The binder covered a mostly helical face of a bacterial acyl carrier protein, where a strip of leucine, valine and methionine lay among aspartates and glutamates. The binder itself was a nanobody of 116 residues.

Target sequence: MGGRDTCPDLPSRAGGEGSHLTRRRNLLAQGNTYDRLKKIIVEQLGVDEVDVKPEASFVDDLNADSLDLVELIMSLEEEFGMEISDEEAEKIKTVGDAQEYIEEHVA

Starting binder: QLQLVESGGGLVQAGGSLRLSCTASGSIGDAGWFRQGPGKEREFVAYIRSDGGGTYYADSVKGRFTISRDNAKNTLYLQMNSLKSEDTAVYYCAAGPGPGRQASVWGKGTRVTVSS

Here is the predicted structure of the unmutated complex.
Amino acid sequence: MGGRDTCPDLPSRAGGEGSHLTRRRNLLAQGNTYDRLKKIIVEQLGVDEVDVKPEASFVDDLNADSLDLVELIMSLEEEFGMEISDEEAEKIKTVGDAQEYIEEHVA
Amino acid sequence: QLQLVESGGGLVQAGGSLRLSCTASGSIGDAGWFRQGPGKEREFVAYIRSDGGGTYYADSVKGRFTISRDNAKNTLYLQMNSLKSEDTAVYYCAAGPGPGRQASVWGKGTRVTVSS
Repeated sequence: MGGRDTCPDLPSRAGGEGSHLTRRRNLLAQGNTYDRLKKIIVEQLGVDEVDVKPEASFVDDLNADSLDLVELIMSLEEEFGMEISDEEAEKIKTVGDAQEYIEEHVA
Repeated sequence: QLQLVESGGGLVQAGGSLRLSCTASGSIGDAGWFRQGPGKEREFVAYIRSDGGGTYYADSVKGRFTISRDNAKNTLYLQMNSLKSEDTAVYYCAAGPGPGRQASVWGKGTRVTVSS
């Protein structure tokens, strides 16, 4: 029964705000990207995995300095096969920002 | 503990070339050059991995600047060609220490002035 079988039928109820199934599928898609992103952040910034949350600021919460941010951006480009311009890199402030950027630009 | 000392800055005419050096007191990890122009915030210039496998450049210097390193000498270099007035800045080297993630170490800077 792999790791999925703990909640196989929960989403069968019709929900009010937003489709729960659609939200869950989006979260699962983000999960694969997110897991890869989280590994890079932990490795590059030397932080605990539990501190890597979508709302966490690289500078304020994960203590990244300017060199750390450059290293992070380069690692993301390599892992996800993309180029991130200097202007775009400046818009990436939180883990969630990075995730959103990657998801918008991954082929 | 780790200390970085930049050198090689000076006055140079537009279109000219200059090579900066950053000598470390010990082994350095991934490293880079940053600069701060008059009235501006410090900005990224170039980055090089500790294994020499990858180099990265700010958009404004691509094709004109080359970062390199000599690990035997614990030295980082920045070759700057086709210099422009907007390259006028204090140039800083920065490096991560060796194994284990620790705060980066920064040099005191070397001044580069590009005259027209």

Residues are numbered sequentially along each chain, not by an antibody scheme. Every structure and every effect on binding was a computational judgment about a modelled interface, and none was measured. Each round edited the baseline, meaning the best design so far, and its edits were carried forward only if they improved on it.

The first round paired Arg49→Lys in the binder's CDR2 loop with Gly100→Asn in CDR3. Arg49 had formed a salt bridge with the target's Glu78, while Gly100 had no steady partner. Adding these edits was predicted to leave binding about the same, so the baseline stood. Neither new residue kept a steady contact, which suggested that the bridge was dispensable here.

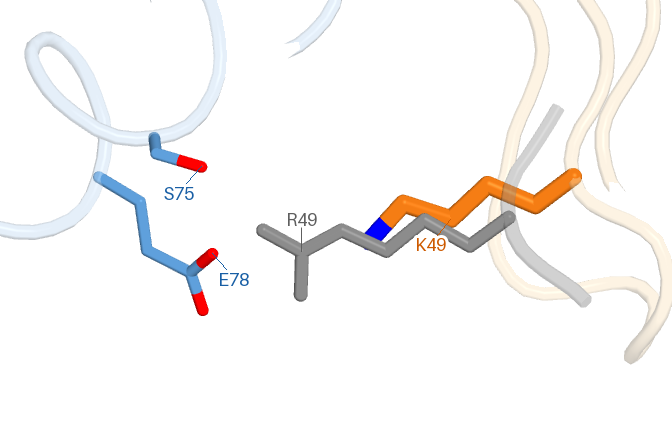
Arg49→Lys beside target Ser75 and Glu78, with the old side chain gray, the new one orange and the target's residues blue. Dashes in these pictures mark polar contacts in a single prediction; the discussion ignores those that don't recur across predictions.

Round two combined Gly32→Met, just after CDR1, with Tyr56→Trp, on the strand leaving CDR2. Gly32 had grazed the target's Leu67, and Tyr56 had rested on its Met74 and hydrogen-bonded to its Glu78. Through these edits, predicted affinity fell sharply. The variant could not be placed reliably on the target. Both side chains had grown, so crowding was a plausible cause.

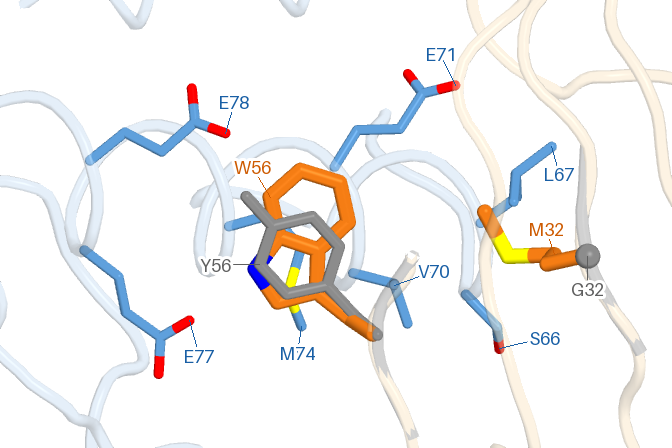
Tyr56→Trp and Gly32→Met, laid onto the baseline pose near target Leu67, Met74 and Glu78.

Round three made Gly96→Lys and Ser104→Trp in CDR3. Gly96 had only brushed the target's Leu67, whereas Ser104 had packed against that leucine and hydrogen-bonded to target Asp65. So edited, the binder was expected to bind less readily. No dependable pose emerged. A bulky indole may have fitted poorly in the serine's place, although this round did not separate the edits.

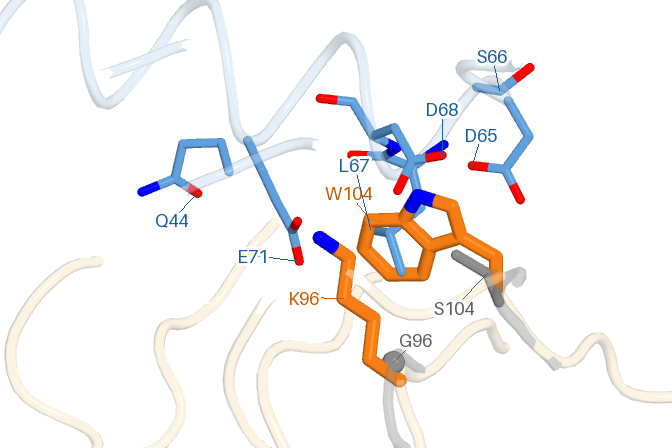
Ser104→Trp and Gly96→Lys, laid onto the baseline pose near target Asp65, Leu67 and Asp68.

Round four tried Tyr47→Arg, at the start of CDR2, with Tyr56→Val. Tyr47 had lain across the target's Leu67, Val70, Glu71 and Met74, and Tyr56 had met its Met74 and Glu78. Introducing the pair greatly lowered predicted affinity and left the binding geometry uncertain. Removing both rings probably uncovered much of the hydrophobic strip.

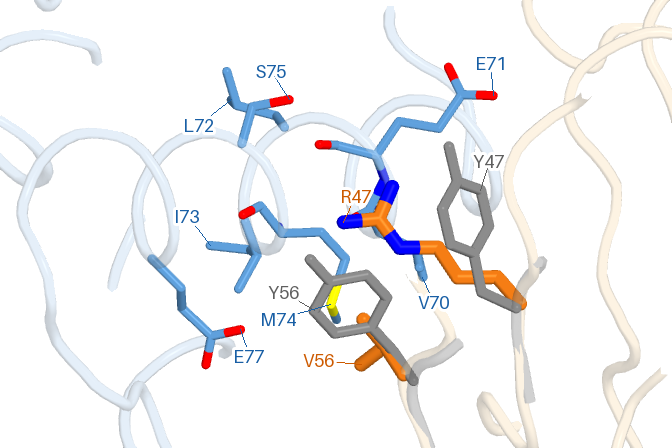
Tyr47→Arg and Tyr56→Val, laid onto the baseline pose near target Val70, Glu71 and Met74.

Round five joined Tyr47→Val to Gly54→Thr in CDR2. The tyrosine had spanned the hydrophobic strip, while the glycine had made no lasting contact. The change seemed to help predicted binding, and both edits entered the baseline. Val47 kept nonpolar contact with target Val70 and Met74, Thr54 brushed target Met74 and Glu78, and the binder's Asp30 settled against target Glu71. These modest contacts did not clearly explain the gain.

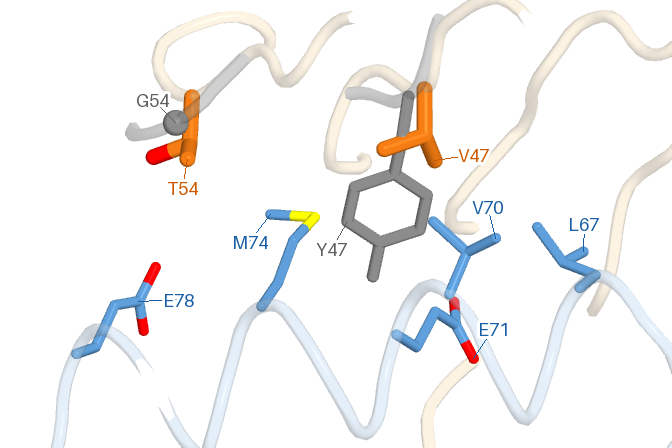
Tyr47→Val and Gly54→Thr with target Leu67, Val70, Glu71, Met74 and Glu78.

Round six made Asp30→Asn in CDR1 and Ser104→Val. Asp30 had sat against the target's like-charged Glu71, and Ser104 had engaged its Asp65 and Leu67. The binder bearing these edits underperformed the baseline in predicted binding, and its placement was unclear. Valine has no hydroxyl to offer an aspartate, a loss that may have outweighed any relief of charge repulsion.

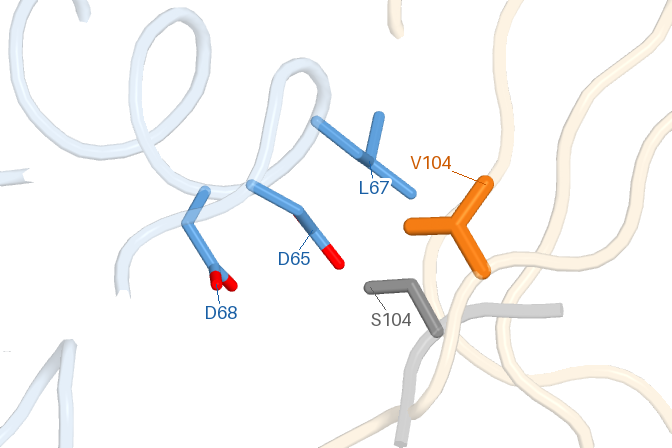
Ser104→Val with target Asp65, Leu67 and Asp68.

Round seven combined Tyr56→Ser with Ser104→Trp. In this baseline, Tyr56 had packed against target Met74 and Glu77 and hydrogen-bonded to Glu77 and the backbone of target Ile84. Ser104 had retained its partners. Adding these edits was predicted to make binding far weaker. No reliable pose was found, but lost aromatic packing at one site and excess bulk at the other were both plausible causes.

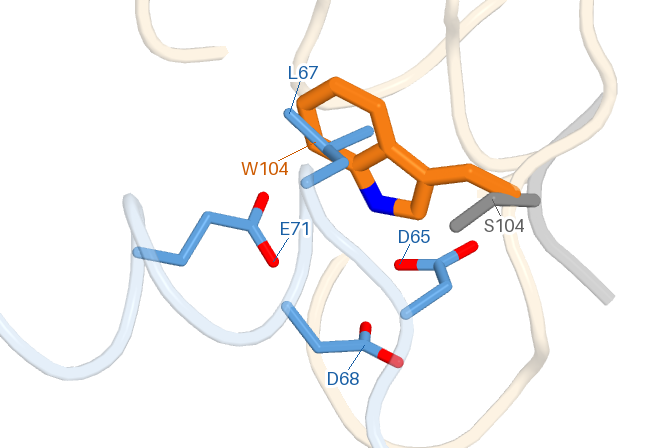
Ser104→Trp, laid onto the baseline pose near target Asp65, Leu67, Asp68 and Glu71.

Round eight paired Arg49→His with Ser104→Phe. Arg49 had leaned on the target's Met74 and bridged to its Glu78, while Ser104 had met its Asp65 and Leu67. With these edits, computed affinity dropped steeply, and the binder found no settled position. Histidine is shorter than arginine and mostly neutral, and phenylalanine is bulky and lacks a hydroxyl, so either could have contributed.

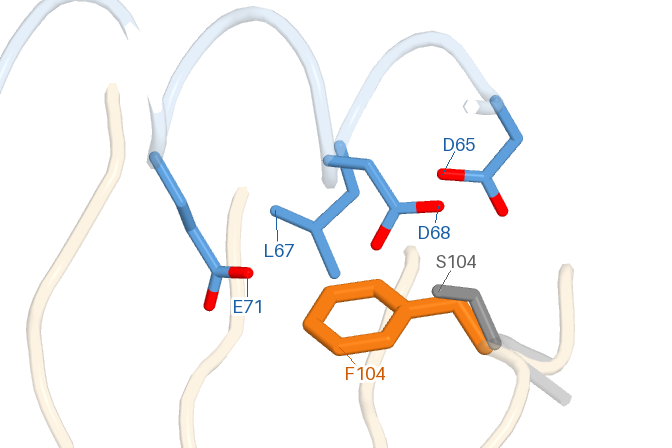
Ser104→Phe, laid onto the baseline pose near target Asp65, Leu67, Asp68 and Glu71.

Round nine made Asp30→Ala and Arg49→Leu, replacing the acid beside target Glu71 and the base that had reached target Met74 and Glu78. The binder was now expected to bind much less readily. Its contacts could not be assigned with confidence. Since Lys49 had lost the salt bridge without evident cost, the trouble may have been a nonpolar leucine among acids, or the accompanying alanine.

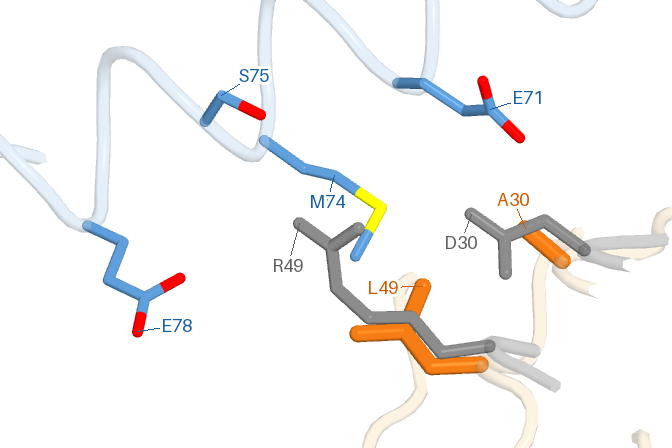
Arg49→Leu and Asp30→Ala with target Glu71, Met74, Ser75 and Glu78.

Round ten combined Val47→Tyr with Gly96→Lys. Val47 had covered target Val70 and Met74, and Gly96 had scarcely reached target Leu67. Introducing the pair greatly raised predicted affinity, and this variant, still carrying Thr54, became the baseline.

Tyr47 again spanned the target's Leu67, Val70, Glu71 and Met74, now with a hydrogen bond to Glu71. Lys96 lay against target Leu67 and formed salt bridges with target Asp65 and Asp68. The binder's Arg49 gained a bridge to target Glu71, while it, Asp30 and Phe34 each gave up some packing. Lysine probably suited its site by offering a hydrocarbon stem to the leucine and a positive tip to the acids, but its share of the gain could not be separated from the tyrosine's. Its presence here also made Trp104 the likelier culprit in round three.

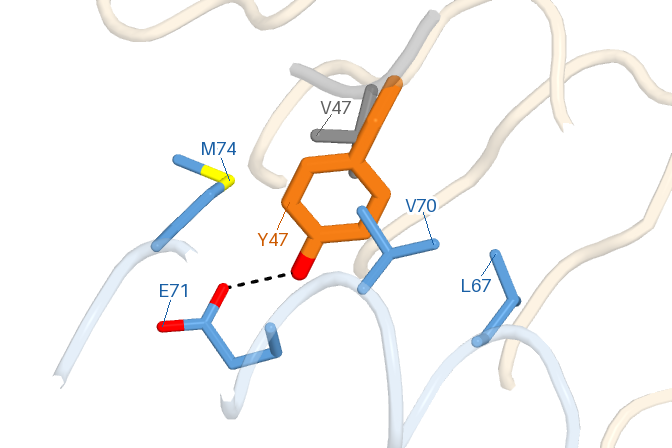
Val47→Tyr with target Leu67, Val70, Glu71 and Met74.

Round eleven made Gly53→Ile in CDR2 and Gln102→Leu in CDR3, where neither original residue had a steady target contact. The change seemed to do little to predicted binding and was not kept. The new side chains also found no partner, so their extra hydrophobic surface presumably went unused.

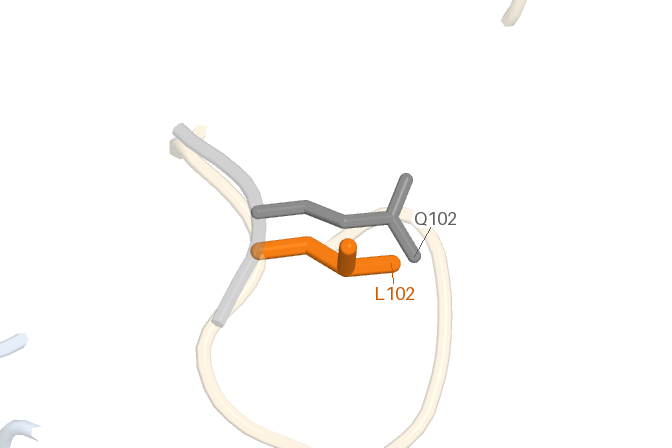
Gln102→Leu, with no target residue near enough to be drawn.

Round twelve paired Tyr47→Trp with Ala103→Arg in CDR3. Tyr47 had covered the strip and bonded to target Glu71, and Ala103 had grazed target Asp65. The binder bearing these edits was predicted to perform like the baseline, which was retained. Trp47 reproduced the tyrosine's contacts, as suited another ring with a hydrogen-bond donor, and Arg103 merely brushed target Asn63 and Asp65. Among other shifts, the binder's Arg49 lost its salt bridges, again suggesting that they were not essential.

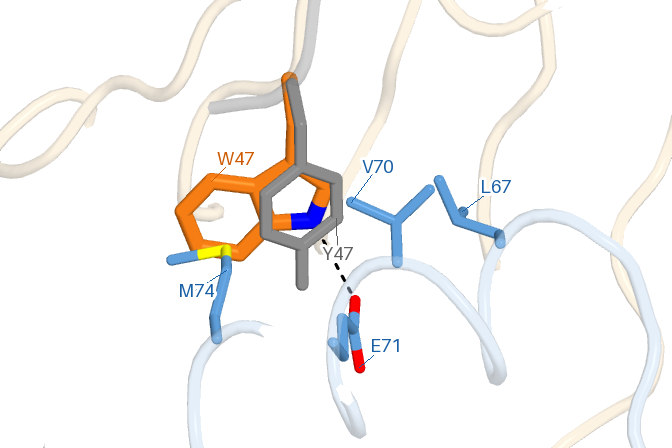
Tyr47→Trp with target Leu67, Val70, Glu71 and Met74.

Round thirteen made Ala103→His and Ser104→Asn. Ala103 had lightly touched target Asp65, while Ser104 had held it through backbone and side-chain hydrogen bonds and packed against target Leu67. Adding these edits was predicted to weaken binding. His103 had no steady partner. Asn104 bonded to target Asp65 and Asp68, but the backbone bond was gone, and the binder's Lys96 traded its bridge to Asp65 for one to target Glu71. Even a modestly larger polar residue may have disturbed this network.

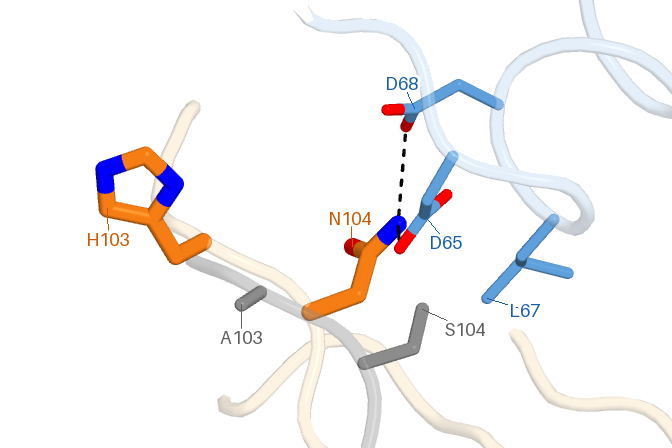
Ser104→Asn and Ala103→His with target Asp65, Leu67 and Asp68.

Round fourteen combined Gly32→Glu with Arg101→Leu in CDR3. Gly32 had skimmed target Leu67, and Arg101 had bonded to the backbone of the target's Glu43 while lying along its Leu45 and Gly46. Through these edits, modelled affinity fell a long way. Glu32 hydrogen-bonded to target Ser66 and the Leu67 backbone, but Leu101 made only glancing contact. The binder's Phe34 lost its packing with target Leu67, and Arg49 its bridges. Adding an acid and removing a base probably suited this acidic surface poorly.

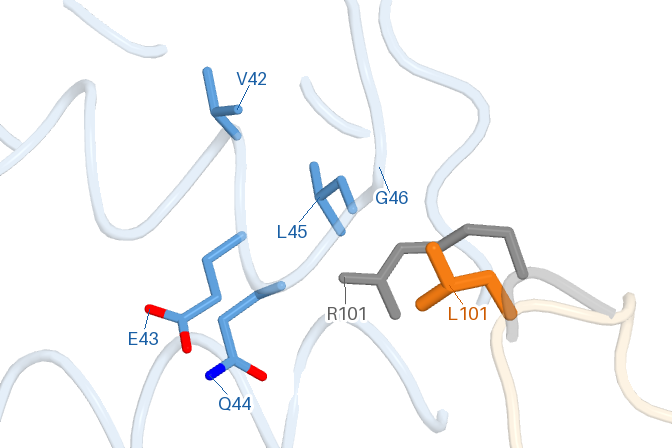
Arg101→Leu with target Glu43, Gln44, Leu45 and Gly46.

Round fifteen tried Tyr56→Met with Arg101→Val. Tyr56 had covered target Val70, Met74 and Glu77 and hydrogen-bonded to that glutamate, while Arg101 had held target Glu43, Leu45 and Gly46. So edited, the binder was expected to bind less readily. Met56 packed against target Ile73 and Met74, and Val101 stayed on target Leu45 and Gly46. Both sites had lost their hydrogen bonds, and packing alone apparently did not compensate.

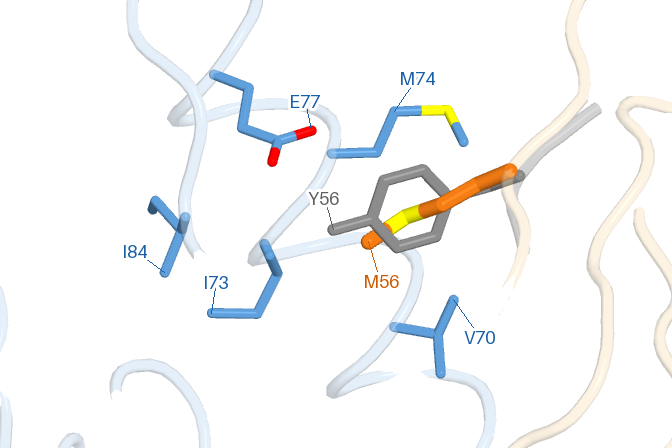
Tyr56→Met with target Val70, Ile73, Met74, Glu77 and Ile84.

Round sixteen paired Asp30→Tyr with Tyr56→Leu. Asp30 had lain near the target's like-charged Glu71, and Tyr56 had reached its Val70, Met74 and Glu77. Introducing these edits lowered predicted affinity. Tyr30 rested on target Glu71, but Leu56 kept only target Met74. The loss of the ring and hydroxyl at position 56 probably outweighed any benefit at position 30.

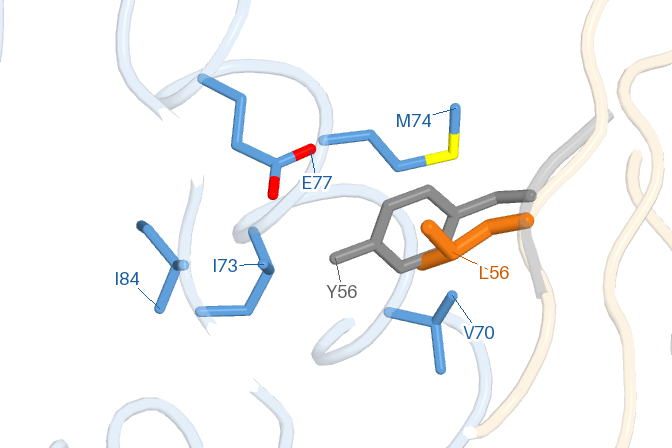
Tyr56→Leu with target Val70, Ile73, Met74, Glu77 and Ile84.

The best design overall came from round ten. It differed from the start only by Gly54→Thr and Gly96→Lys, yet its predicted binding was far better, and its interface was modelled with confidence.

Final binder: QLQLVESGGGLVQAGGSLRLSCTASGSIGDAGWFRQGPGKEREFVAYIRSDGGTTYYADSVKGRFTISRDNAKNTLYLQMNSLKSEDTAVYYCAAKPGPGRQASVWGKGTRVTVSS

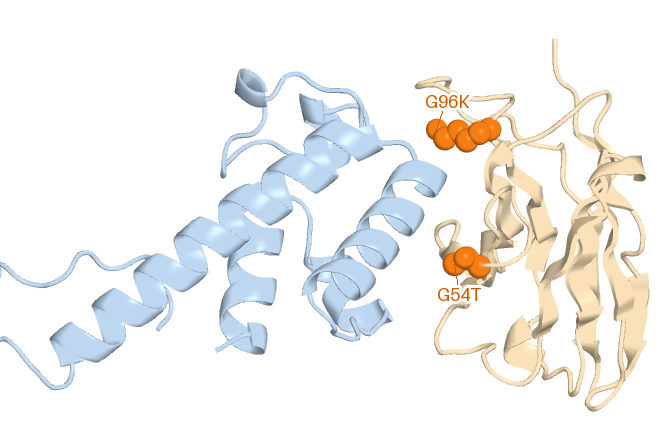
The whole final complex, with the target pale blue, the binder pale orange and the side chains from Gly54→Thr and Gly96→Lys as orange spheres.

The predictions favored a binder that covered the hydrophobic strip and met the surrounding acids with positive charges or hydrogen-bond donors. Over the target's Leu67, Val70 and Met74, this meant the binder's Tyr47 and Tyr56, supported by Phe34, Phe44 and Ala94. Position 47 also accommodated tryptophan or valine, whereas every variant that replaced Tyr56 fared worse. Near the target's Asp65 and Asp68, the favored arrangement was a long, positive Lys96 and a small, hydroxyl-bearing Ser104. At the edges, the binder's Arg101 bonded to the target's backbone, its Asp59 met target Asp86, and its Trp106 rested on target Ser66. Binder position 49 appeared to prefer a positive side chain, even without a steady salt bridge.

Because edits came in pairs, these single-position preferences remained inferences. With that caution, the predictions argued against enlarging the binder's Gly32 or Ser104, replacing its Tyr56, or exchanging its interface arginines for nonpolar residues, and they offered no reward for hydrophobic side chains that did not reach the target.